# A nanobody interface with an HK97 gp10 family phage protein

The target was an HK97 gp10 family phage protein from Bacillaceae.

Target sequence: MGFYVRVSGLTDLAKLSASTAVLKQALENDVERNVRQMANDGANNAPKKTGRLANSIVASPRREGDMSWSFGSDVEYARRQEFEHATKKAFLRNALWSNEKNLEKDIDESIKQLGR

Starting nanobody sequence: QVQLVESGGGLVQPGGSLRLSCAASGFDFDIYPMNWVRQPPGKGLEWVSGISPSGSLTTYADSVEGRFTIIRDNDKKMVYLQMTSLKTEDTAVYYCAREDLVDPDSDRSELVVEGQGTQVTVSS

Backbone model:
Amino acid sequence: MGFYVRVSGLTDLAKLSASTAVLKQALENDVERNVRQMANDGANNAPKKTGRLANSIVASPRREGDMSWSFGSDVEYARRQEFEHATKKAFLRNALWSNEKNLEKDIDESIKQLGR
Amino acid sequence: QVQLVESGGGLVQPGGSLRLSCAASGFDFDIYPMNWVRQPPGKGLEWVSGISPSGSLTTYADSVEGRFTIIRDNDKKMVYLQMTSLKTEDTAVYYCAREDLVDPDSDRSELVVEGQGTQVTVSS
Repeated sequence: MGFYVRVSGLTDLAKLSASTAVLKQALENDVERNVRQMANDGANNAPKKTGRLANSIVASPRREGDMSWSFGSDVEYARRQEFEHATKKAFLRNALWSNEKNLEKDIDESIKQLGR
Repeated sequence: QVQLVESGGGLVQPGGSLRLSCAASGFDFDIYPMNWVRQPPGKGLEWVSGISPSGSLTTYADSVEGRFTIIRDNDKKMVYLQMTSLKTEDTAVYYCAREDLVDPDSDRSELVVEGQGTQVTVSS
């Protein structure tokens, strides 16, 4: 069994009636780009062994629905490393938290340019 | 001083719903990621869910995804866990936890549990 984090909570933005098809696509692109960056950061932060964990994280970004993406690892020991590794735990959570400001900035810029 | 006070637990039947609350005080709540962790009977703590400082990013353990929703209200300094489709394996003491940086120059952090927790029991 693996461990994944889902980027969610942006569904309320997609429900805003300010939604042109162009704005919605821009917001989807903003989420995808930031989740791919989260996966890269998570892989860089992950405990090193054979590279199996880091490689699985880089490959993991996946769309789950409107404004909803996930990243993580299908490696069976990923959850244990995320919560119990003595020096490198929280590599997925910190990748998520450290990218919040950039995601919010990208979304704000898209709304300003396209949402009026 | 830092305080986290959990509430809203209780006895519920399988398939039921429950909403947990966490009242935070004594720190700058708005800048911390917040989490729910739980301790099943006779077991250690396990992570349940996390939410970013603004509330825009949420994440869930596989075992609760699709059933639980984490929410925060920064004006009221509250974190909530909306639980639905509860199962007997969800029986635990639930704690909210602040995500503290261990080293401000690194990406490492740890979960700080301060409160007494709130008991959730799912039983027929």

All structures and outcomes described here were computed, and none was measured by experiment.

## CDR2 and the surface facing target Trp97

The first step combined Ser52Arg, Ser54His, Gly55Tyr and Ser109Val in the nanobody (numbered sequentially), and the calculation strongly disfavored it. Ser52 and Ser54 had hydrogen bonded to target Glu100, Ser54 also to Glu104, and Ser109 to target Asn94. The variant could not be placed reliably. Crowding in CDR2 was plausible, but no single mutation could be blamed. The starting design remained the template for further mutations.

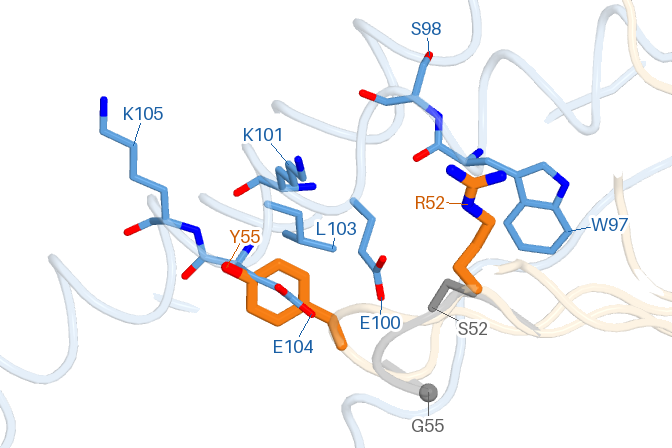
Gly55Tyr and Ser52Arg are laid onto the template's pose near target Trp97, Glu100 and Glu104, with old side chains gray, new ones orange and target residues blue. Dashes in these pictures mark polar contacts in a single prediction; the description keeps to bonds found in a majority of the models.

With Thr59Asp alone, the modelled interface deteriorated sharply. The threonine had rested against target Val5 and Leu96 and hydrogen bonded to the Arg6 backbone. Aspartate gave no dependable pose, probably because a carboxylate is costly to bury beside hydrophobic side chains.

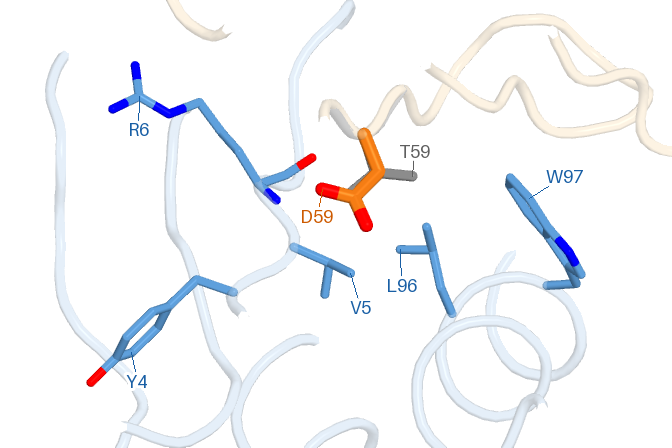
Thr59Asp is overlaid on the template's pose beside target Val5, Arg6 and Leu96.

Pro33Trp was computed to be highly unfavorable. This CDR1 proline had lain against target Trp97, a compact ring meeting an aromatic one. The model lost its defined binding mode, suggesting that there was no room for another indole.

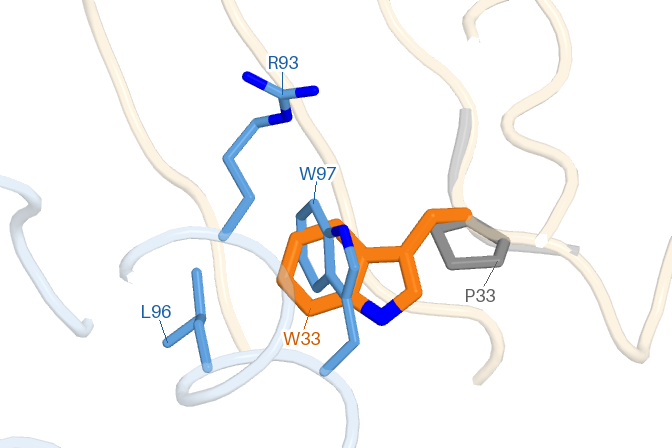
Pro33Trp is superimposed on the template's pose near target Arg93, Leu96 and Trp97.

Gly50Tyr made the modelled interaction much weaker. At the base of CDR2, Gly50 had only grazed target Trp97, and tyrosine left the binder's placement uncertain. The space above a glycine can look like a cavity to fill when the target may actually need it for a close approach.

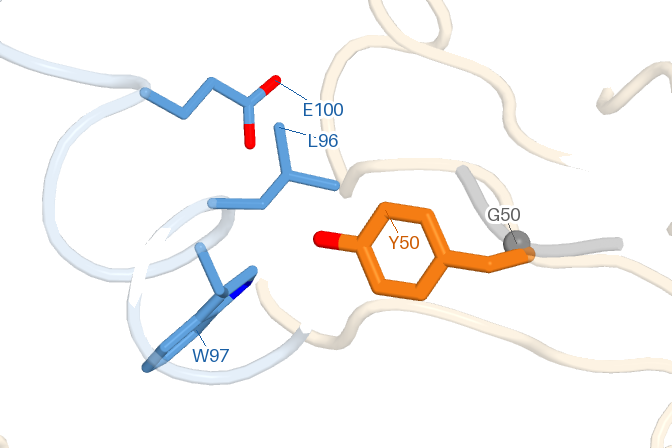
Gly50Tyr is shown with target Leu96, Trp97 and Glu100.

Gly50His was also heavily disfavored by the calculation. This smaller ring likewise gave no trustworthy complex, supporting the idea that bulk was unwelcome so near target Trp97.

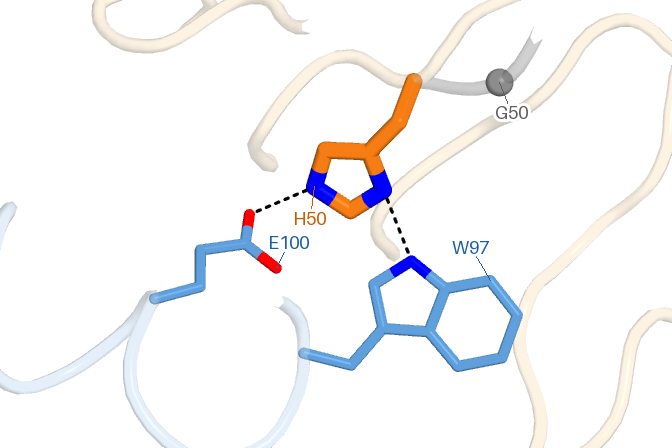
Gly50His appears beside target Trp97 and Glu100.

The next step joined Pro33Met, Gly50Leu, Gly55Tyr and Leu57Glu, and the modelled interface deteriorated severely. Leu57 had packed against target Leu96, Glu100 and Leu103, so glutamate would bring negative charge to a greasy patch with an acidic rim. Binder positions 33 and 50 also grew beside target Trp97. Without a reliable structure, these possible causes could not be separated.

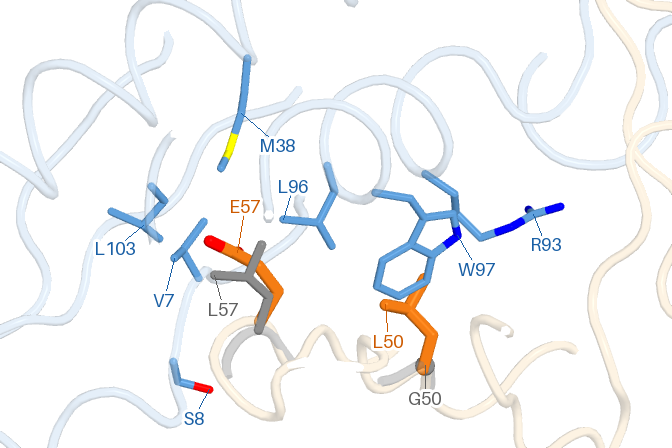
Leu57Glu and Gly50Leu are laid onto the template's pose near target Leu96, Trp97 and Leu103.

## CDR3 and the hydrophobic patches

Leu111Phe, in CDR3, was favored by the calculation. Leucine had scarcely reached target Arg93, whereas phenylalanine packed against both Arg93 and Phe83. A flat ring suits an aromatic neighbor and the face of an arginine, and this gain apparently outweighed the loss of a hydrogen bond from binder Arg108 to the target Thr87 backbone. The variant became the template.

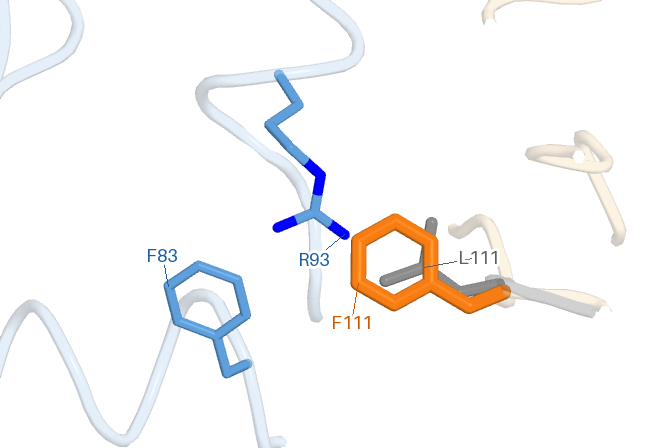
Leu111Phe is shown with target Phe83 and Arg93.

Together, Pro33Ala, Leu57Ile, Glu110Arg and Phe111Leu were computed to be very unfavorable. No convincing pose emerged. The set removed the newly gained ring, trimmed the residue facing target Trp97 and reversed the charge of Glu110, which had formed a salt bridge with target Lys89. The effect of the milder Leu57Ile could not be read in that company.

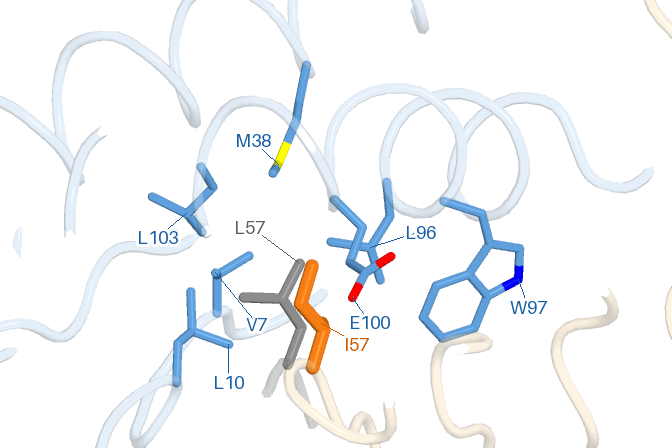
Leu57Ile appears among target Leu10, Leu96, Glu100 and Leu103.

The modelled interaction became far weaker with Pro53Arg, Gly55His, Thr59Glu and Phe111Gln. Pro53 and Gly55 had only brushed target Glu100, while Thr59 and Phe111 had both made hydrophobic contacts. The complex was poorly defined, though an acid at binder position 59 was a reasonable suspect after Thr59Asp.

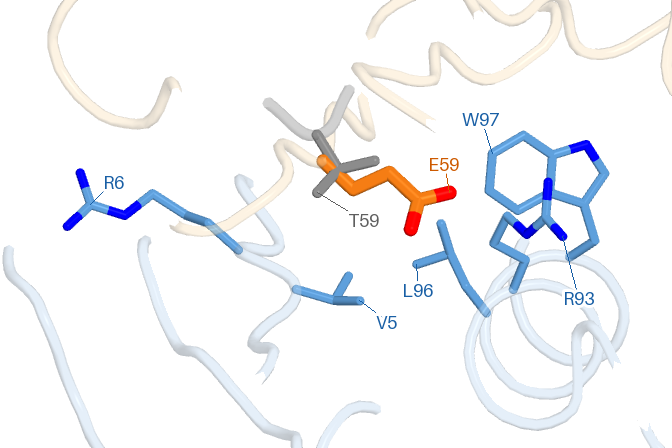
Thr59Glu is shown near target Val5, Arg6 and Leu96.

Leu57Val on its own was strongly disfavored. In this template, Leu57 touched target Leu10, Leu96, Glu100 and Leu103, and with valine the model found no secure arrangement. Valine is still hydrophobic but is one carbon smaller, so reach into this patch probably mattered.

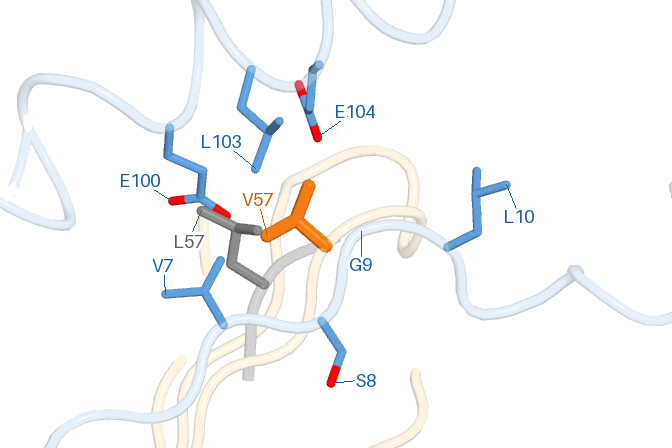
Leu57Val is drawn with target Leu10, Glu100 and Leu103.

When Ser52Arg was tried alone, the modelled interface deteriorated greatly. The serine had fitted against target Trp97 while hydrogen bonding to Glu100. Arginine could in principle pair with that glutamate, but no credible pose resulted, suggesting that the site was too tight for it.

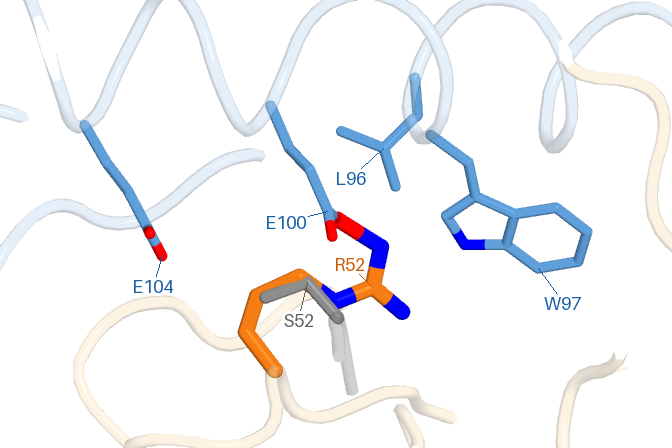
Ser52Arg appears with target Trp97, Glu100 and Glu104.

The calculation found Glu110Tyr highly unfavorable. The mutation removed the salt bridge to target Lys89 and left the binding geometry unresolved. A neutral ring apparently could not stand in for negative charge in this part of CDR3.

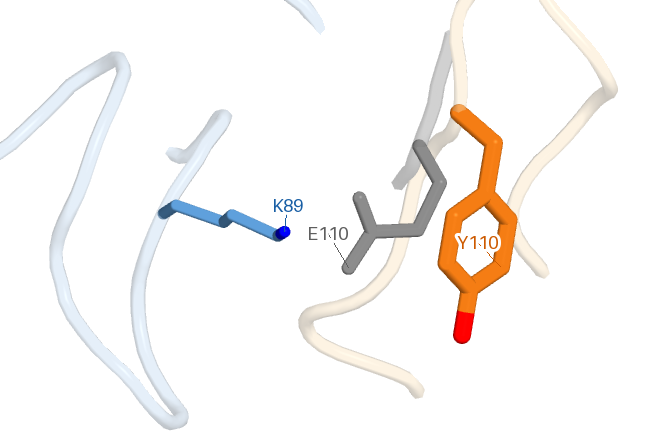
Glu110Tyr is shown beside target Lys89.

Combining Ser52Val, Glu99Asn, Asp107Asn and Glu110Trp weakened the modelled interaction drastically. Binder Glu99 had formed a salt bridge with target Arg93 and a hydrogen bond with Trp97, and binder Asp107 had touched target Asn45 and Asn94. The variant had no settled pose. Losing the charges of Glu99 and Glu110 along with the Ser52 hydroxyl offered a likely collective explanation.

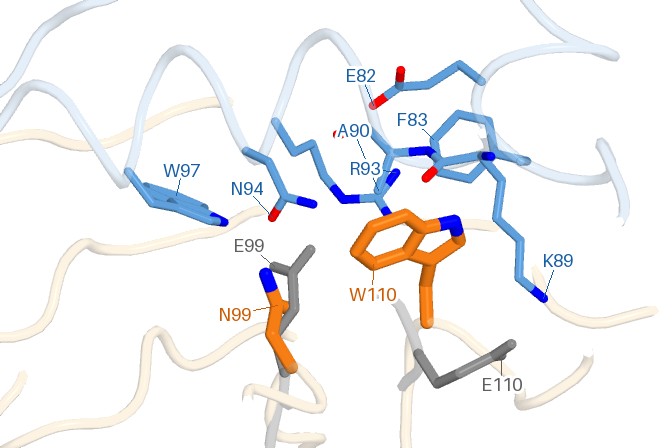
Glu110Trp and Glu99Asn are overlaid on the template's pose near target Lys89, Arg93 and Trp97.

## The target's acidic helix face and Lys89 loop

A step comprising Pro33Trp, Ser52Asn, Ser54Arg and Leu57Asn was strongly disfavored by the calculation. Its new contacts could not be assigned with confidence. Pro33Trp had already been damaging alone, and asparagine at binder position 57 seemed a poor partner for target Leu96 and Leu103.

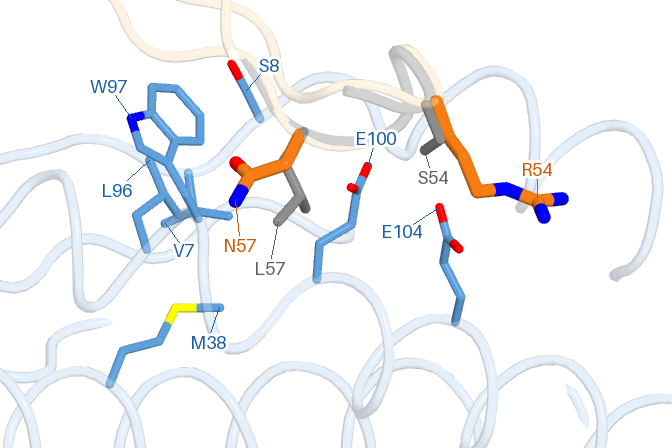
Leu57Asn and Ser54Arg are laid onto the template's pose near target Leu96, Glu100 and Glu104.

With Ser54Arg alone, the modelled interface improved. Serine's side-chain hydrogen bonds to target Glu100 and Glu104 gave way to a salt bridge with Glu104 and packing along Glu100, Lys101 and Glu104. The backbone hydrogen bond to target Glu100 survived, and binder Gly55 and Ser56 added their own. These gains seemed to offset the nearby positive charge of target Lys101. Arg54 joined Phe111 in the template, showing that a useful mutation can hide in an unfavorable combination.

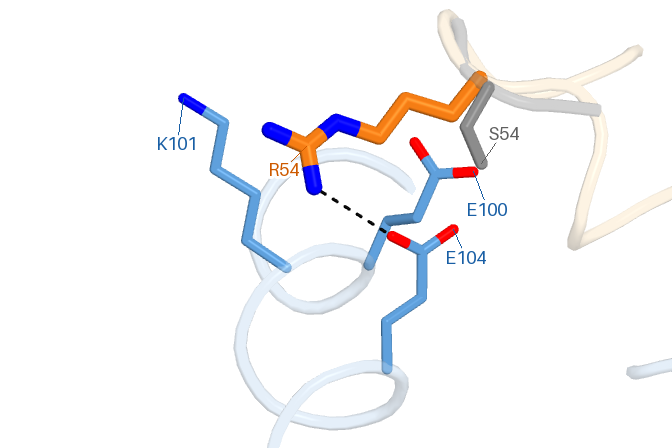
Ser54Arg is shown with target Glu100, Lys101 and Glu104.

Next came Leu57Ile, Ser106Gly, Asp107Asn and Arg108Glu, and the modelled interaction got stronger. Ile57 kept leucine's contacts with target Leu96, Glu100 and Leu103, and Asn107 preserved the hydrogen bonds to target Asn45 and Asn94. Binder residue 106 remained peripheral. Glu108 still lay against target Thr87 and Lys89 but now formed a salt bridge with the lysine. Elsewhere, binder Thr58 gained a hydrogen bond to the target Gly9 backbone, while Thr59 lost its packing against target Val5. The charge reversal was an appealing explanation, although it was never isolated. All four mutations entered the template.

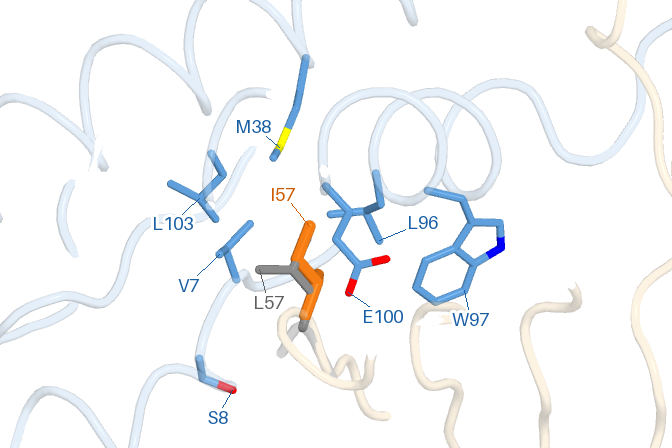
Leu57Ile is drawn among target Val7, Leu96, Glu100 and Leu103.

The reversion Arg54Ser was computed to be strongly unfavorable. Serine recovered its hydrogen bonds to target Glu100 and Glu104 but gave up arginine's packing and salt bridge. Binder Gly55 also lost its backbone bond to target Glu100, and Glu110 its packing against target Lys89. Arginine was thus preferred in both backgrounds, probably for its length and charge together, and it stayed.

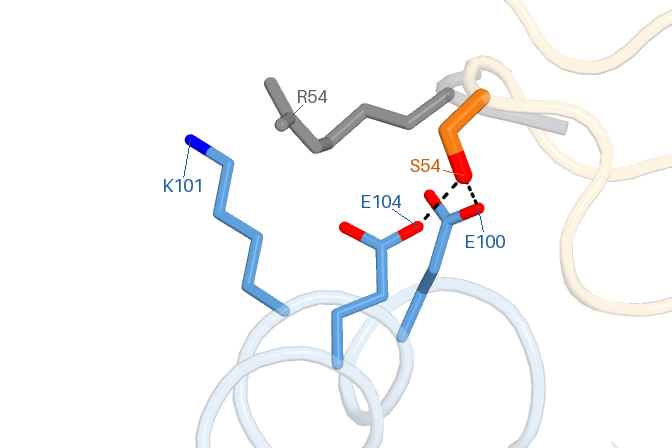
Arg54Ser appears beside target Glu100, Lys101 and Glu104.

With Ser56Asp, Glu99Arg, Leu101Ile and Phe111Glu, the modelled interface deteriorated badly. The nanobody shifted on the target. Asp56 lost serine's hydrogen bonds to target Glu100 and Glu104 and sat near the like charge of target Asp108. Binder Arg99 paired with target Glu100, while Glu111 took over the salt bridge to target Arg93. Binder Pro33 and Ser52 came away from target Trp97, and Trp47 from target Phe83. The new salt bridges apparently did not repay the disrupted packing.

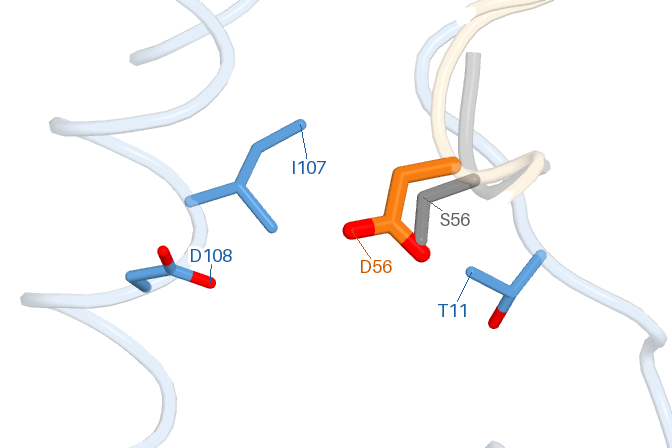
Ser56Asp is shown near target Thr11, Ile107 and Asp108, with the template laid onto the new pose.

Pro53His, Ile57Lys, Asn107Tyr and Ser109His together made the modelled interaction much weaker. No reliable complex was obtained. Lysine would put a charge among the target's leucines, and the rings at binder positions 107 and 109 might crowd target Asn45 and Asn94, but the contacts could not settle the cause.

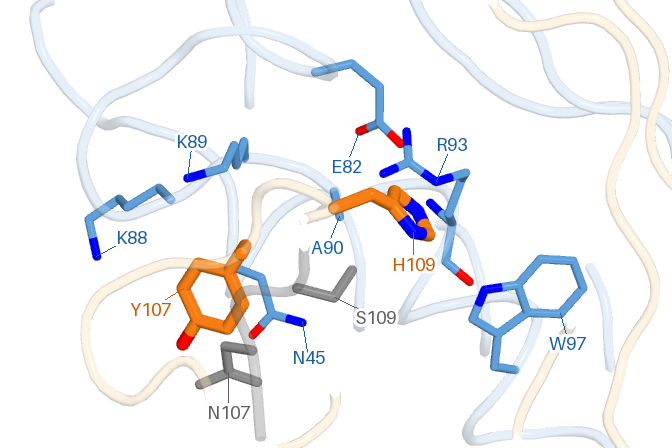
Asn107Tyr and Ser109His are overlaid on the template's pose near target Asn45, Lys89 and Arg93.

## The interface as a whole

The best design carried Ser54Arg, Leu57Ile, Ser106Gly, Asp107Asn, Arg108Glu and Leu111Phe. The calculation strongly favored it over the start, and its interface was predicted with confidence.

Final sequence: QVQLVESGGGLVQPGGSLRLSCAASGFDFDIYPMNWVRQPPGKGLEWVSGISPRGSITTYADSVEGRFTIIRDNDKKMVYLQMTSLKTEDTAVYYCAREDLVDPDGNESEFVVEGQGTQVTVSS

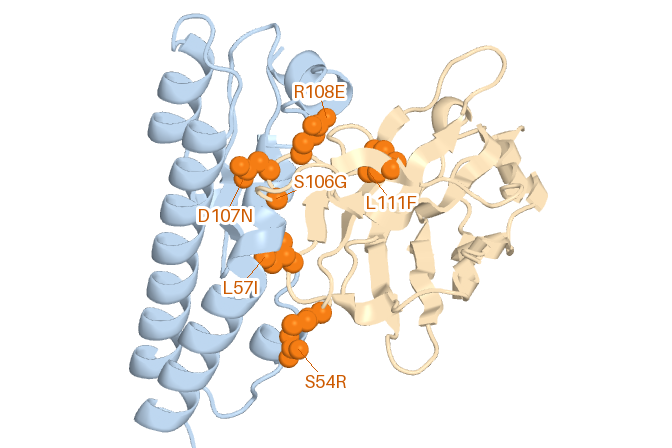
The final complex is shown with the target pale blue, the binder pale orange and the side chains that differ from the start as orange spheres.

In CDR2, the predictions favored a binder that met target Glu100 and Glu104 with a long cation at position 54 and hydrogen bonds from Ser52, Ser56 and the loop backbone. Position 57 called for leucine or isoleucine against target Leu96 and Leu103. In CDR3, they favored an aromatic ring at 111 against target Phe83 and Arg93, with acids at 99 for target Arg93 and at 108 and 110 for target Lys89, though of these acids only Glu110 was tested alone. Binder Trp47, against target Phe3 and Phe83, and Glu65, paired with target Arg6, also carried contacts but were never varied.

The changes to avoid, by these predictions, were extra bulk at binder positions 33, 50 and 52 around target Trp97, an acid at 59, a shorter side chain (and probably a polar one) at 57, and loss of the negative charge at 110.